Q: How does an antibody grip a surface that mixes charged side chains, exposed hydrophobic groups and a glycine-rich loop? The target is an archaeal protein containing a PadR transcription regulator N-terminal domain.

Target: MDNLSIKILKHLKKHENEDTYQIIVDLGFSAKTGGKIRYRLRKLEVEKYIKKSGKLSGGYGKSKRFFIWNITQKGRNILKK

Starting antibody Fv: VH: QVQLVQSGAEVKKPGSSVKVSCKASGGDFSNRVISWVRQAPGQGLEWMGSILPVFGDTNYAQKFQGRVTITADESTSTAYMELSSLRSEDTAVYYCARIRTFAMAHWGQGTLVTVSS VL: DIQMTQSPSSVSASVGDRVTITCRASQGIDLGLNWYQQKPGKAPKLLIYAANFLQSGVPSRFSGSGSGTDFTLTISSLQPEDFATYYCQQIKLPPTFGQGTKVEIK

A: It has to match charges, cover hydrophobic groups and find partners for exposed backbone. All structures and outcomes here are model predictions, untested by experiment. H: and L: mark the antibody's heavy and light chains, each numbered sequentially; unprefixed residues belong to the target.

Q: The starting design is the current lead. What do H:p.Leu52Ala, H:p.Phe55Trp, L:p.Gly32Leu and L:p.Phe53Leu do to it?

A: Predicted affinity decreases. In the lead, H:Phe55 in CDR-H2 rests against Ser30, L:Phe53 in CDR-L2 covers Asn17, Ser53 and Ile68, and the other two positions only graze the target. The mutant cannot be placed reliably, so the cause is unclear.

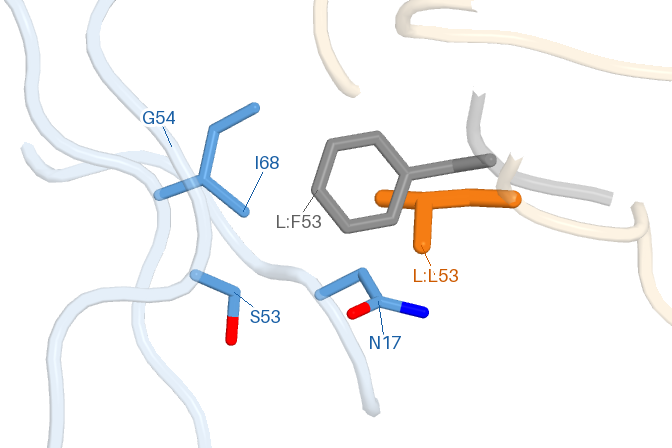
L:p.Phe53Leu near Asn17, Ser53 and Ile68, with the old side chain gray, the new one orange and target residues blue. Each close-up shows one of several predicted models, with close polar atoms joined by dashes; the text follows the consensus of the predictions, so the two can differ.

Q: What about L:p.Leu31Gln with L:p.Lys92Ala?

A: Predicted affinity increases greatly, and both mutations enter the current lead. In CDR-L1, leucine only brushed the Gly54–Leu56 strand, whereas L:Gln31 hydrogen-bonds to the Lys55 backbone through both main chain and side chain. An amide plausibly suits that exposed strand edge. L:Ala92 in CDR-L3 keeps the Gly58 contact, and H:Arg100 gains a bond to the Glu16 backbone. Neither mutation's share is isolated.

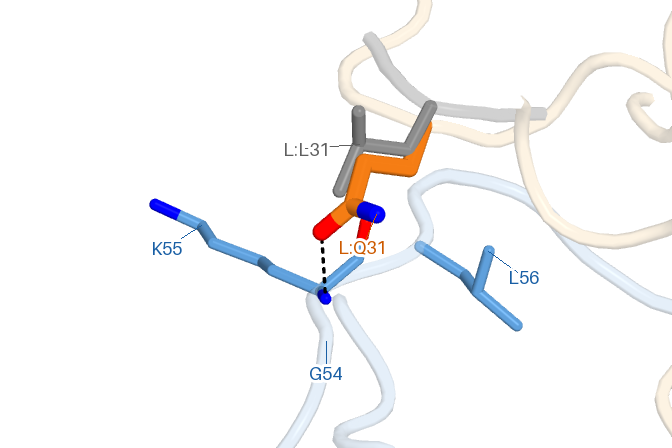
L:p.Leu31Gln beside Gly54, Lys55 and Leu56.

Q: And H:p.Asn31Pro, H:p.Leu52Asn, H:p.Phe102Met and L:p.Asp30Phe?

A: Together they decrease predicted affinity. Proline in CDR-H1 loses the backbone bond to Gln22, and L:Phe30 in CDR-L1 gives up a salt bridge to Arg65. H:Asn52 trades Val25 contact for a hydrogen bond to Tyr21, while H:Met102 in CDR-H3 retains much of phenylalanine's hydrophobic contact. The lost polar pairings may outweigh the new one.

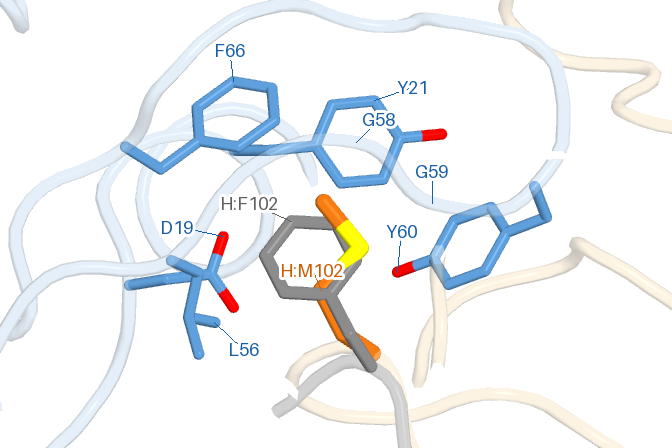
H:p.Phe102Met among Tyr21, Leu56, Tyr60 and Phe66.

Q: How do H:p.Val54Ile, L:p.Asp30Ile, L:p.Gly32Met and L:p.Ala92Ile fare?

A: Predicted affinity decreases sharply. No trustworthy arrangement emerges. Isoleucine cannot replace L:Asp30's salt bridge, and extra bulk near Val25, Leu56 and Gly58 might crowd the interface, but both explanations are conjecture.

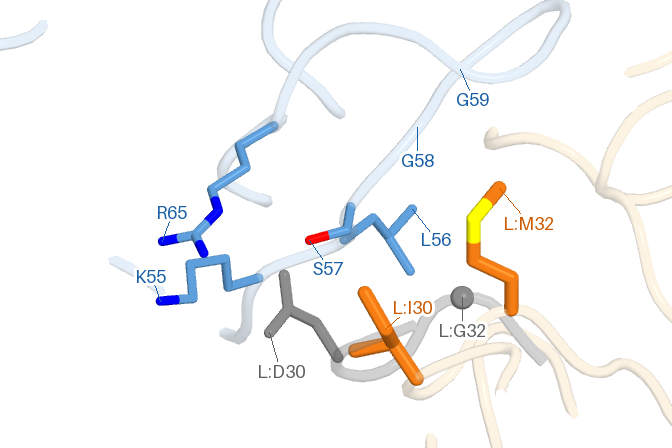
L:p.Asp30Ile and L:p.Gly32Met near Lys55, Leu56 and Arg65.

Q: What follows from H:p.Ile99Met and H:p.Phe102Asp, both in CDR-H3?

A: A large decrease in predicted affinity. H:Met99 loses isoleucine's hold on Tyr60. H:Asp102 bonds to the Tyr60 backbone but abandons Tyr21, Leu56 and Phe66. A carboxylate probably suits this hydrophobic patch poorly, especially with negatively charged Asp19 close by.

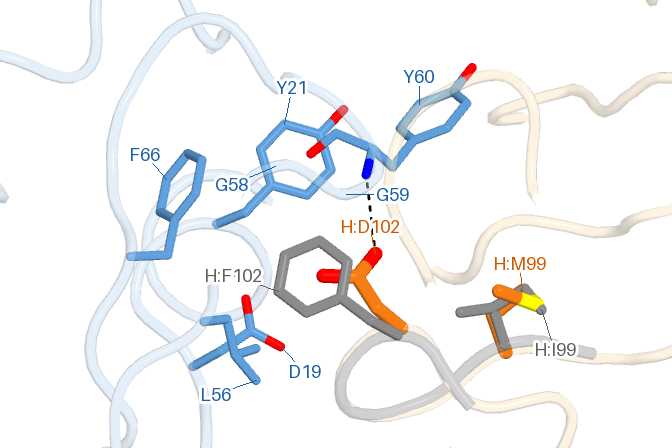
H:p.Phe102Asp and H:p.Ile99Met near Asp19, Leu56, Tyr60 and Phe66.

Q: Take H:p.Asn31Tyr with L:p.Ile91Leu.

A: Here predicted affinity decreases steeply. H:Tyr31 preserves the Gln22 and Val25 contacts, and L:Leu91 in CDR-L3 keeps Leu56 but loses Gly59. Elsewhere, H:Arg100 exchanges its Glu16 bond for one to His15. These modest changes do not readily explain so large a drop.

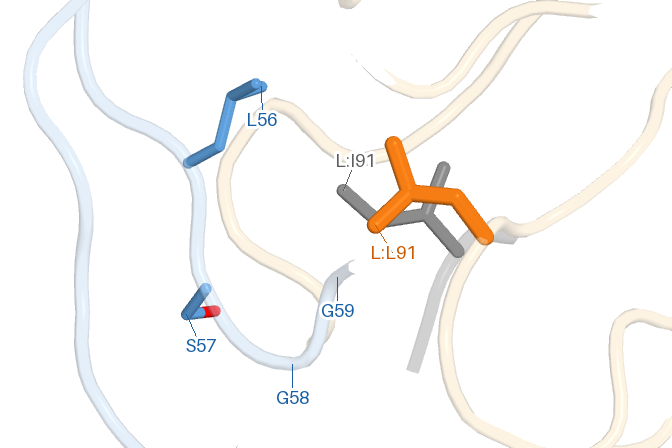
L:p.Ile91Leu beside Leu56 and Gly59.

Q: What happens with H:p.Thr101Ser and L:p.Asp30Leu?

A: Predicted affinity again decreases greatly. H:Thr101 in CDR-H3 bonded to the Asn17 backbone and leaned on Ile68; serine, lacking the methyl group, holds neither. L:Leu30 touches Lys55 and Ser57 but cannot pair with Arg65. Both chains thus appear to lose an anchor.

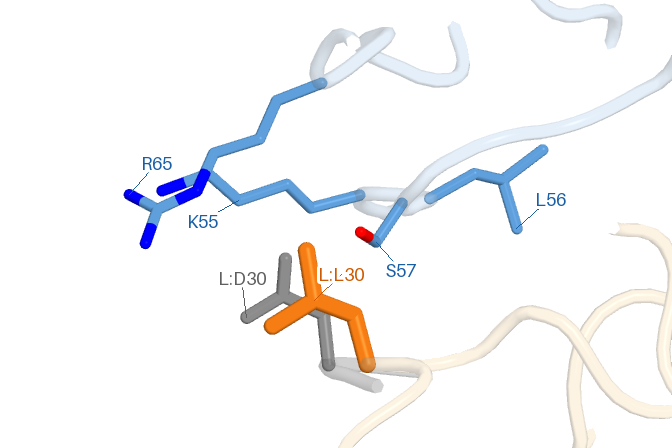
L:p.Asp30Leu near Lys55, Ser57 and Arg65.

Q: And H:p.Arg100His with H:p.Phe102Ile?

A: The decrease in predicted affinity is large. Arginine in CDR-H3 reached the Glu16 backbone and formed a salt bridge with Glu18; shorter, mostly neutral histidine makes no lasting contact. H:Ile102 keeps only Asp19 and Leu56, perhaps being too short to reach the aromatic residues.

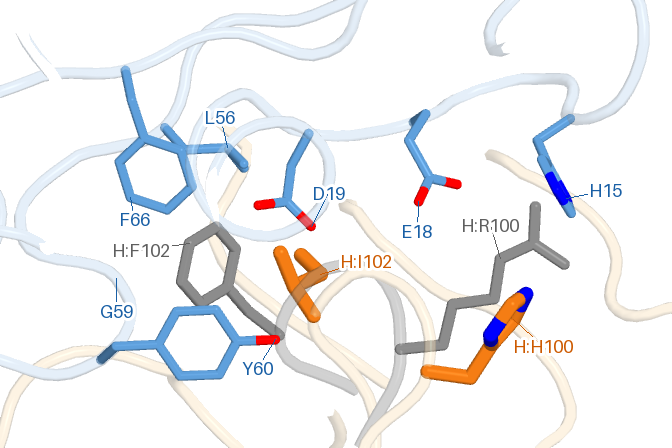
H:p.Phe102Ile and H:p.Arg100His near Glu18, Asp19, Leu56 and Tyr60.

Q: What comes of H:p.Val33Met, H:p.Phe55Val, H:p.Ile99Ala and L:p.Ile29Thr?

A: This mutant's predicted affinity decreases. H:Met33 in CDR-H1 still meets Tyr60, but H:Ala99 scarcely reaches it, and H:Val55 loses Ser30. Position L:29 in CDR-L1 stays marginal near Ser57. Shrinking the two hydrophobic side chains likely leaves the target less well covered.

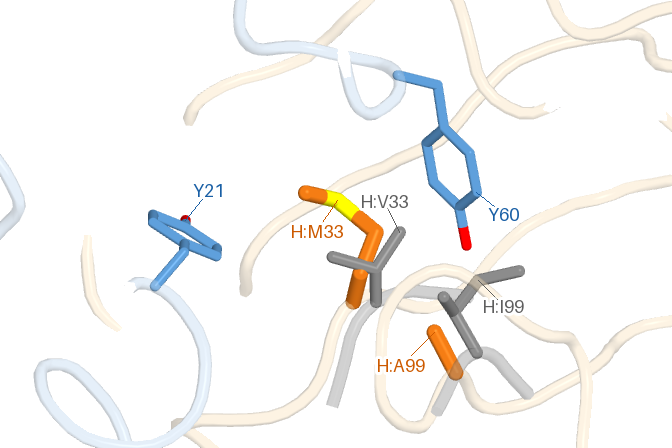
H:p.Val33Met and H:p.Ile99Ala near Tyr21 and Tyr60.

Q: How about H:p.Ile99Thr and L:p.Asp30Glu?

A: They decrease predicted affinity. L:Glu30 preserves the Arg65 salt bridge and adds Ser57 contact, while H:Thr99 only skims Gln22 and Tyr60. That suggests a cost from poorer coverage of the tyrosine ring, though the mutations are not separated.

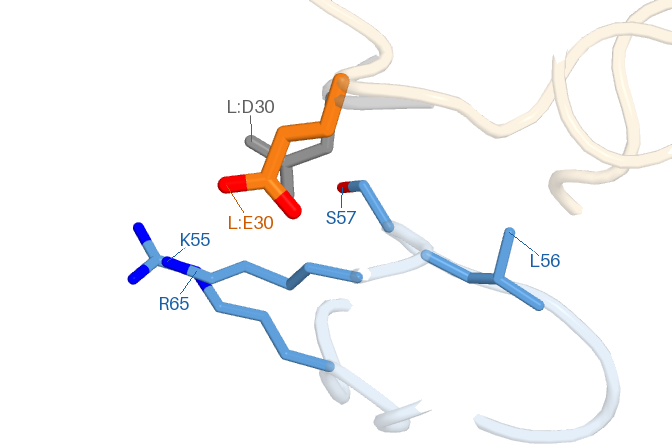
L:p.Asp30Glu beside Lys55, Ser57 and Arg65.

Q: Consider H:p.Ile99Ser, H:p.Phe102Asp, L:p.Asp30Glu and L:p.Ile91Thr.

A: Predicted affinity decreases heavily. The binding geometry is too uncertain to assign contacts. Side chains that covered Leu56 and Tyr60 have turned polar, which plausibly weakens the hydrophobic core.

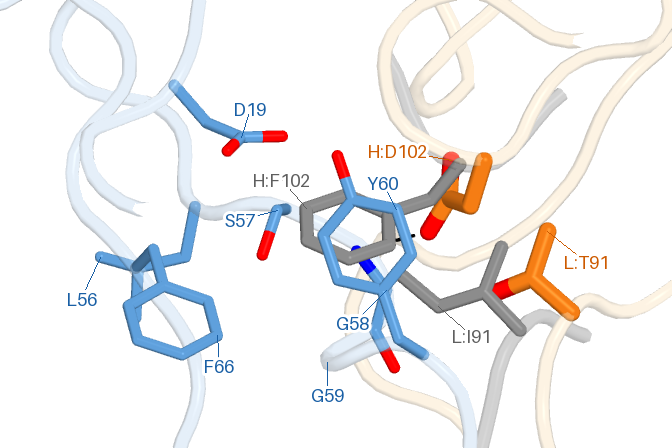
H:p.Phe102Asp and L:p.Ile91Thr near Asp19, Leu56 and Tyr60.

Q: What do H:p.Thr101Leu and H:p.Phe102Ile give?

A: A steep decrease in predicted affinity. H:Leu101 lies against Asn17 and Glu18 but loses threonine's hydrogen bond and Ile68 contact. H:Ile102 touches Leu56 and Tyr60, bonding to the latter's backbone, yet misses Tyr21 and Phe66. Hydrophobicity alone seems insufficient here.

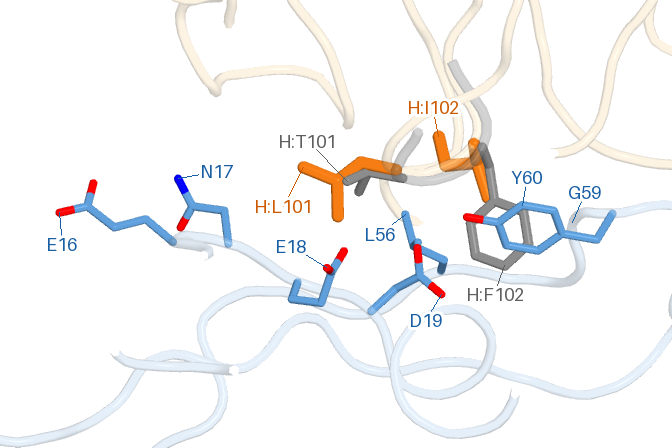
H:p.Phe102Ile and H:p.Thr101Leu near Asn17, Glu18, Leu56 and Tyr60.

Q: And L:p.Gly28Ser with L:p.Phe53Tyr?

A: Predicted affinity decreases with this pair. Position L:28 in CDR-L1 has no stable contact either way. L:Tyr53 keeps Asn17 and Ser53 and gains a bond to the Ser53 backbone, but leaves Ile68. That trade may be unfavorable, or losing glycine may strain its loop.

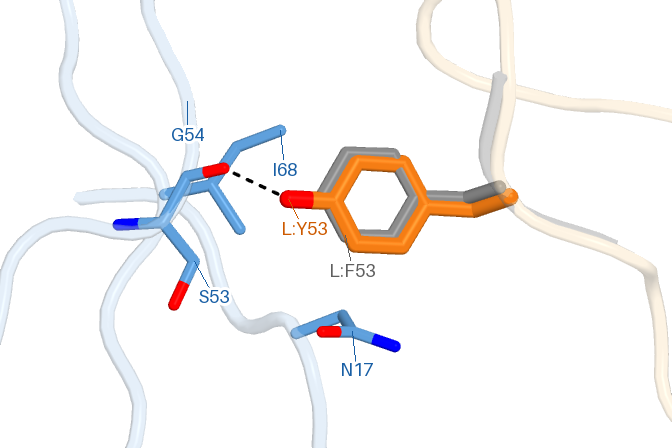
L:p.Phe53Tyr beside Asn17, Ser53 and Ile68.

Q: What about H:p.Arg100Tyr, H:p.Thr101Ser, H:p.Phe102Met and L:p.Gln31Asn?

A: Predicted affinity decreases greatly, and the antibody shifts on the target. H:Tyr100 bonds to His15, forfeiting the Glu18 salt bridge, while H:Ser101 bonds to Glu16 and Glu18. H:Met102 meets only Asn17 and Tyr60, and the shorter L:Asn31 loses the Lys55 backbone. The new bonds apparently cannot replace the old anchors.

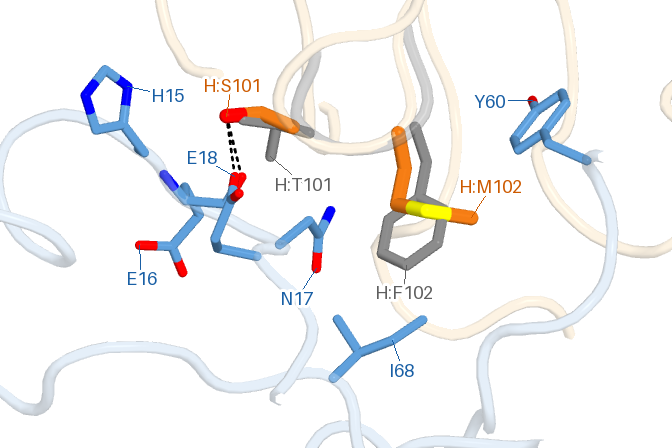
H:p.Phe102Met and H:p.Thr101Ser near Glu16, Asn17, Glu18 and Tyr60, with the old binder overlaid on the new pose.

Q: How do H:p.Phe102Met, L:p.Phe53Lys, L:p.Ile91Val and L:p.Leu93Phe fare?

A: Predicted affinity increases, and all four join the current lead. H:Met102 gives up Asp19 and Tyr21 but follows Leu56, Gly58, Gly59, Tyr60 and Phe66, bonding to the Tyr60 backbone. L:Lys53 also finds a backbone partner, Ser53, and unlike tyrosine keeps Ile68, perhaps through its flexible hydrocarbon stem. In CDR-L3, L:Val91 withdraws from Leu56 and L:Phe93 retains Gly61. Methionine also appears in mutants with lower predicted affinity, so the credit belongs to the combination.

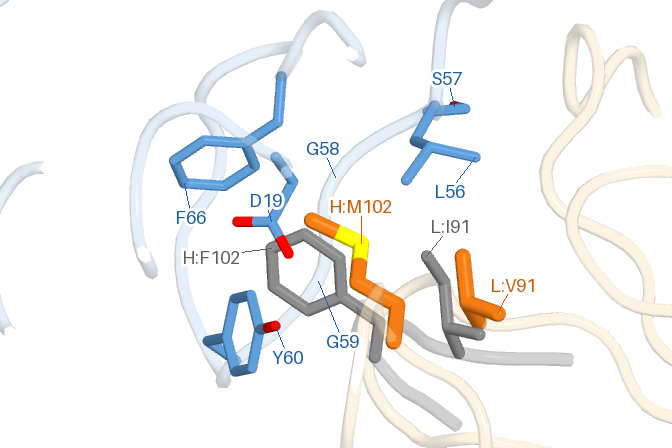
H:p.Phe102Met and L:p.Ile91Val near Leu56, Gly59, Tyr60 and Phe66.

Q: And H:p.Val54Arg, H:p.Ile99Glu, L:p.Val91Ile and L:p.Ala92Ser?

A: A large decrease in predicted affinity results, with a different binding orientation. H:Arg54 in CDR-H2 finds no steady partner, and H:Glu99 loses Tyr60. L:Ile91 and L:Ser92, formerly beside the glycine-rich loop, now meet Ile68 and the Lys55 backbone, respectively. Putting charge beside the tyrosine ring may disfavor the original arrangement.

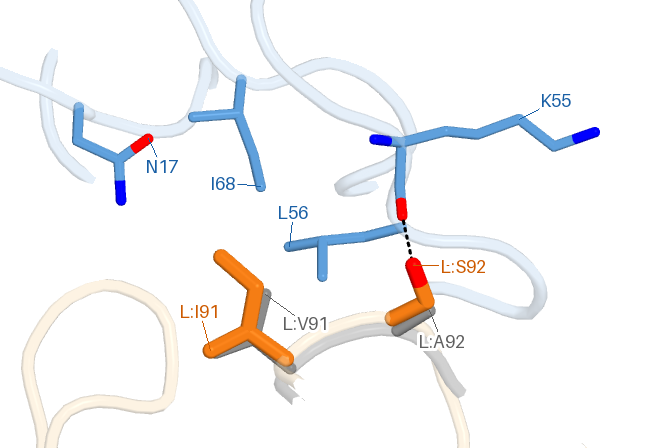
L:p.Val91Ile and L:p.Ala92Ser near Lys55, Leu56 and Ile68, with the old binder overlaid on the new pose.

Q: Which design is best overall?

A: The one carrying H:p.Phe102Met, L:p.Leu31Gln, L:p.Phe53Lys, L:p.Ile91Val, L:p.Lys92Ala and L:p.Leu93Phe. Its predicted affinity is far above the start's, although its modelled interface is only moderately confident.

Its sequence: VH: QVQLVQSGAEVKKPGSSVKVSCKASGGDFSNRVISWVRQAPGQGLEWMGSILPVFGDTNYAQKFQGRVTITADESTSTAYMELSSLRSEDTAVYYCARIRTMAMAHWGQGTLVTVSS VL: DIQMTQSPSSVSASVGDRVTITCRASQGIDQGLNWYQQKPGKAPKLLIYAANKLQSGVPSRFSGSGSGTDFTLTISSLQPEDFATYYCQQVAFPPTFGQGTKVEIK

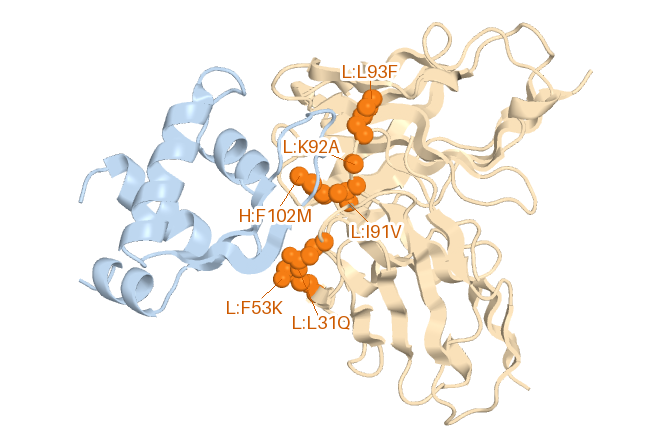
The whole final complex, with the target pale blue, the binder pale orange and side chains differing from the start as orange spheres.

Q: What does this target want from a binder?

A: The predictions favor a hydrophobic center, with methionine or phenylalanine at H:102 against Leu56, Tyr60 and Phe66, and H:Val33 and H:Ile99 against Tyr60. Around it, they favor complementary charges: H:Arg32 for Asp26, H:Arg100 for Glu18, and L:Asp30 for Lys55 and Arg65. Exposed backbone suits hydrogen-bonding partners, with L:Gln31 at Lys55, H:Thr101 at Asn17 and L:Lys53 at Ser53, the last two also covering Ile68.

They disfavor aspartate or isoleucine at H:102, small or polar residues at H:99, hydrophobic replacements at L:30, and giving up H:Arg100 or H:Thr101. Since every mutant combines mutations, these preferences remain inferences.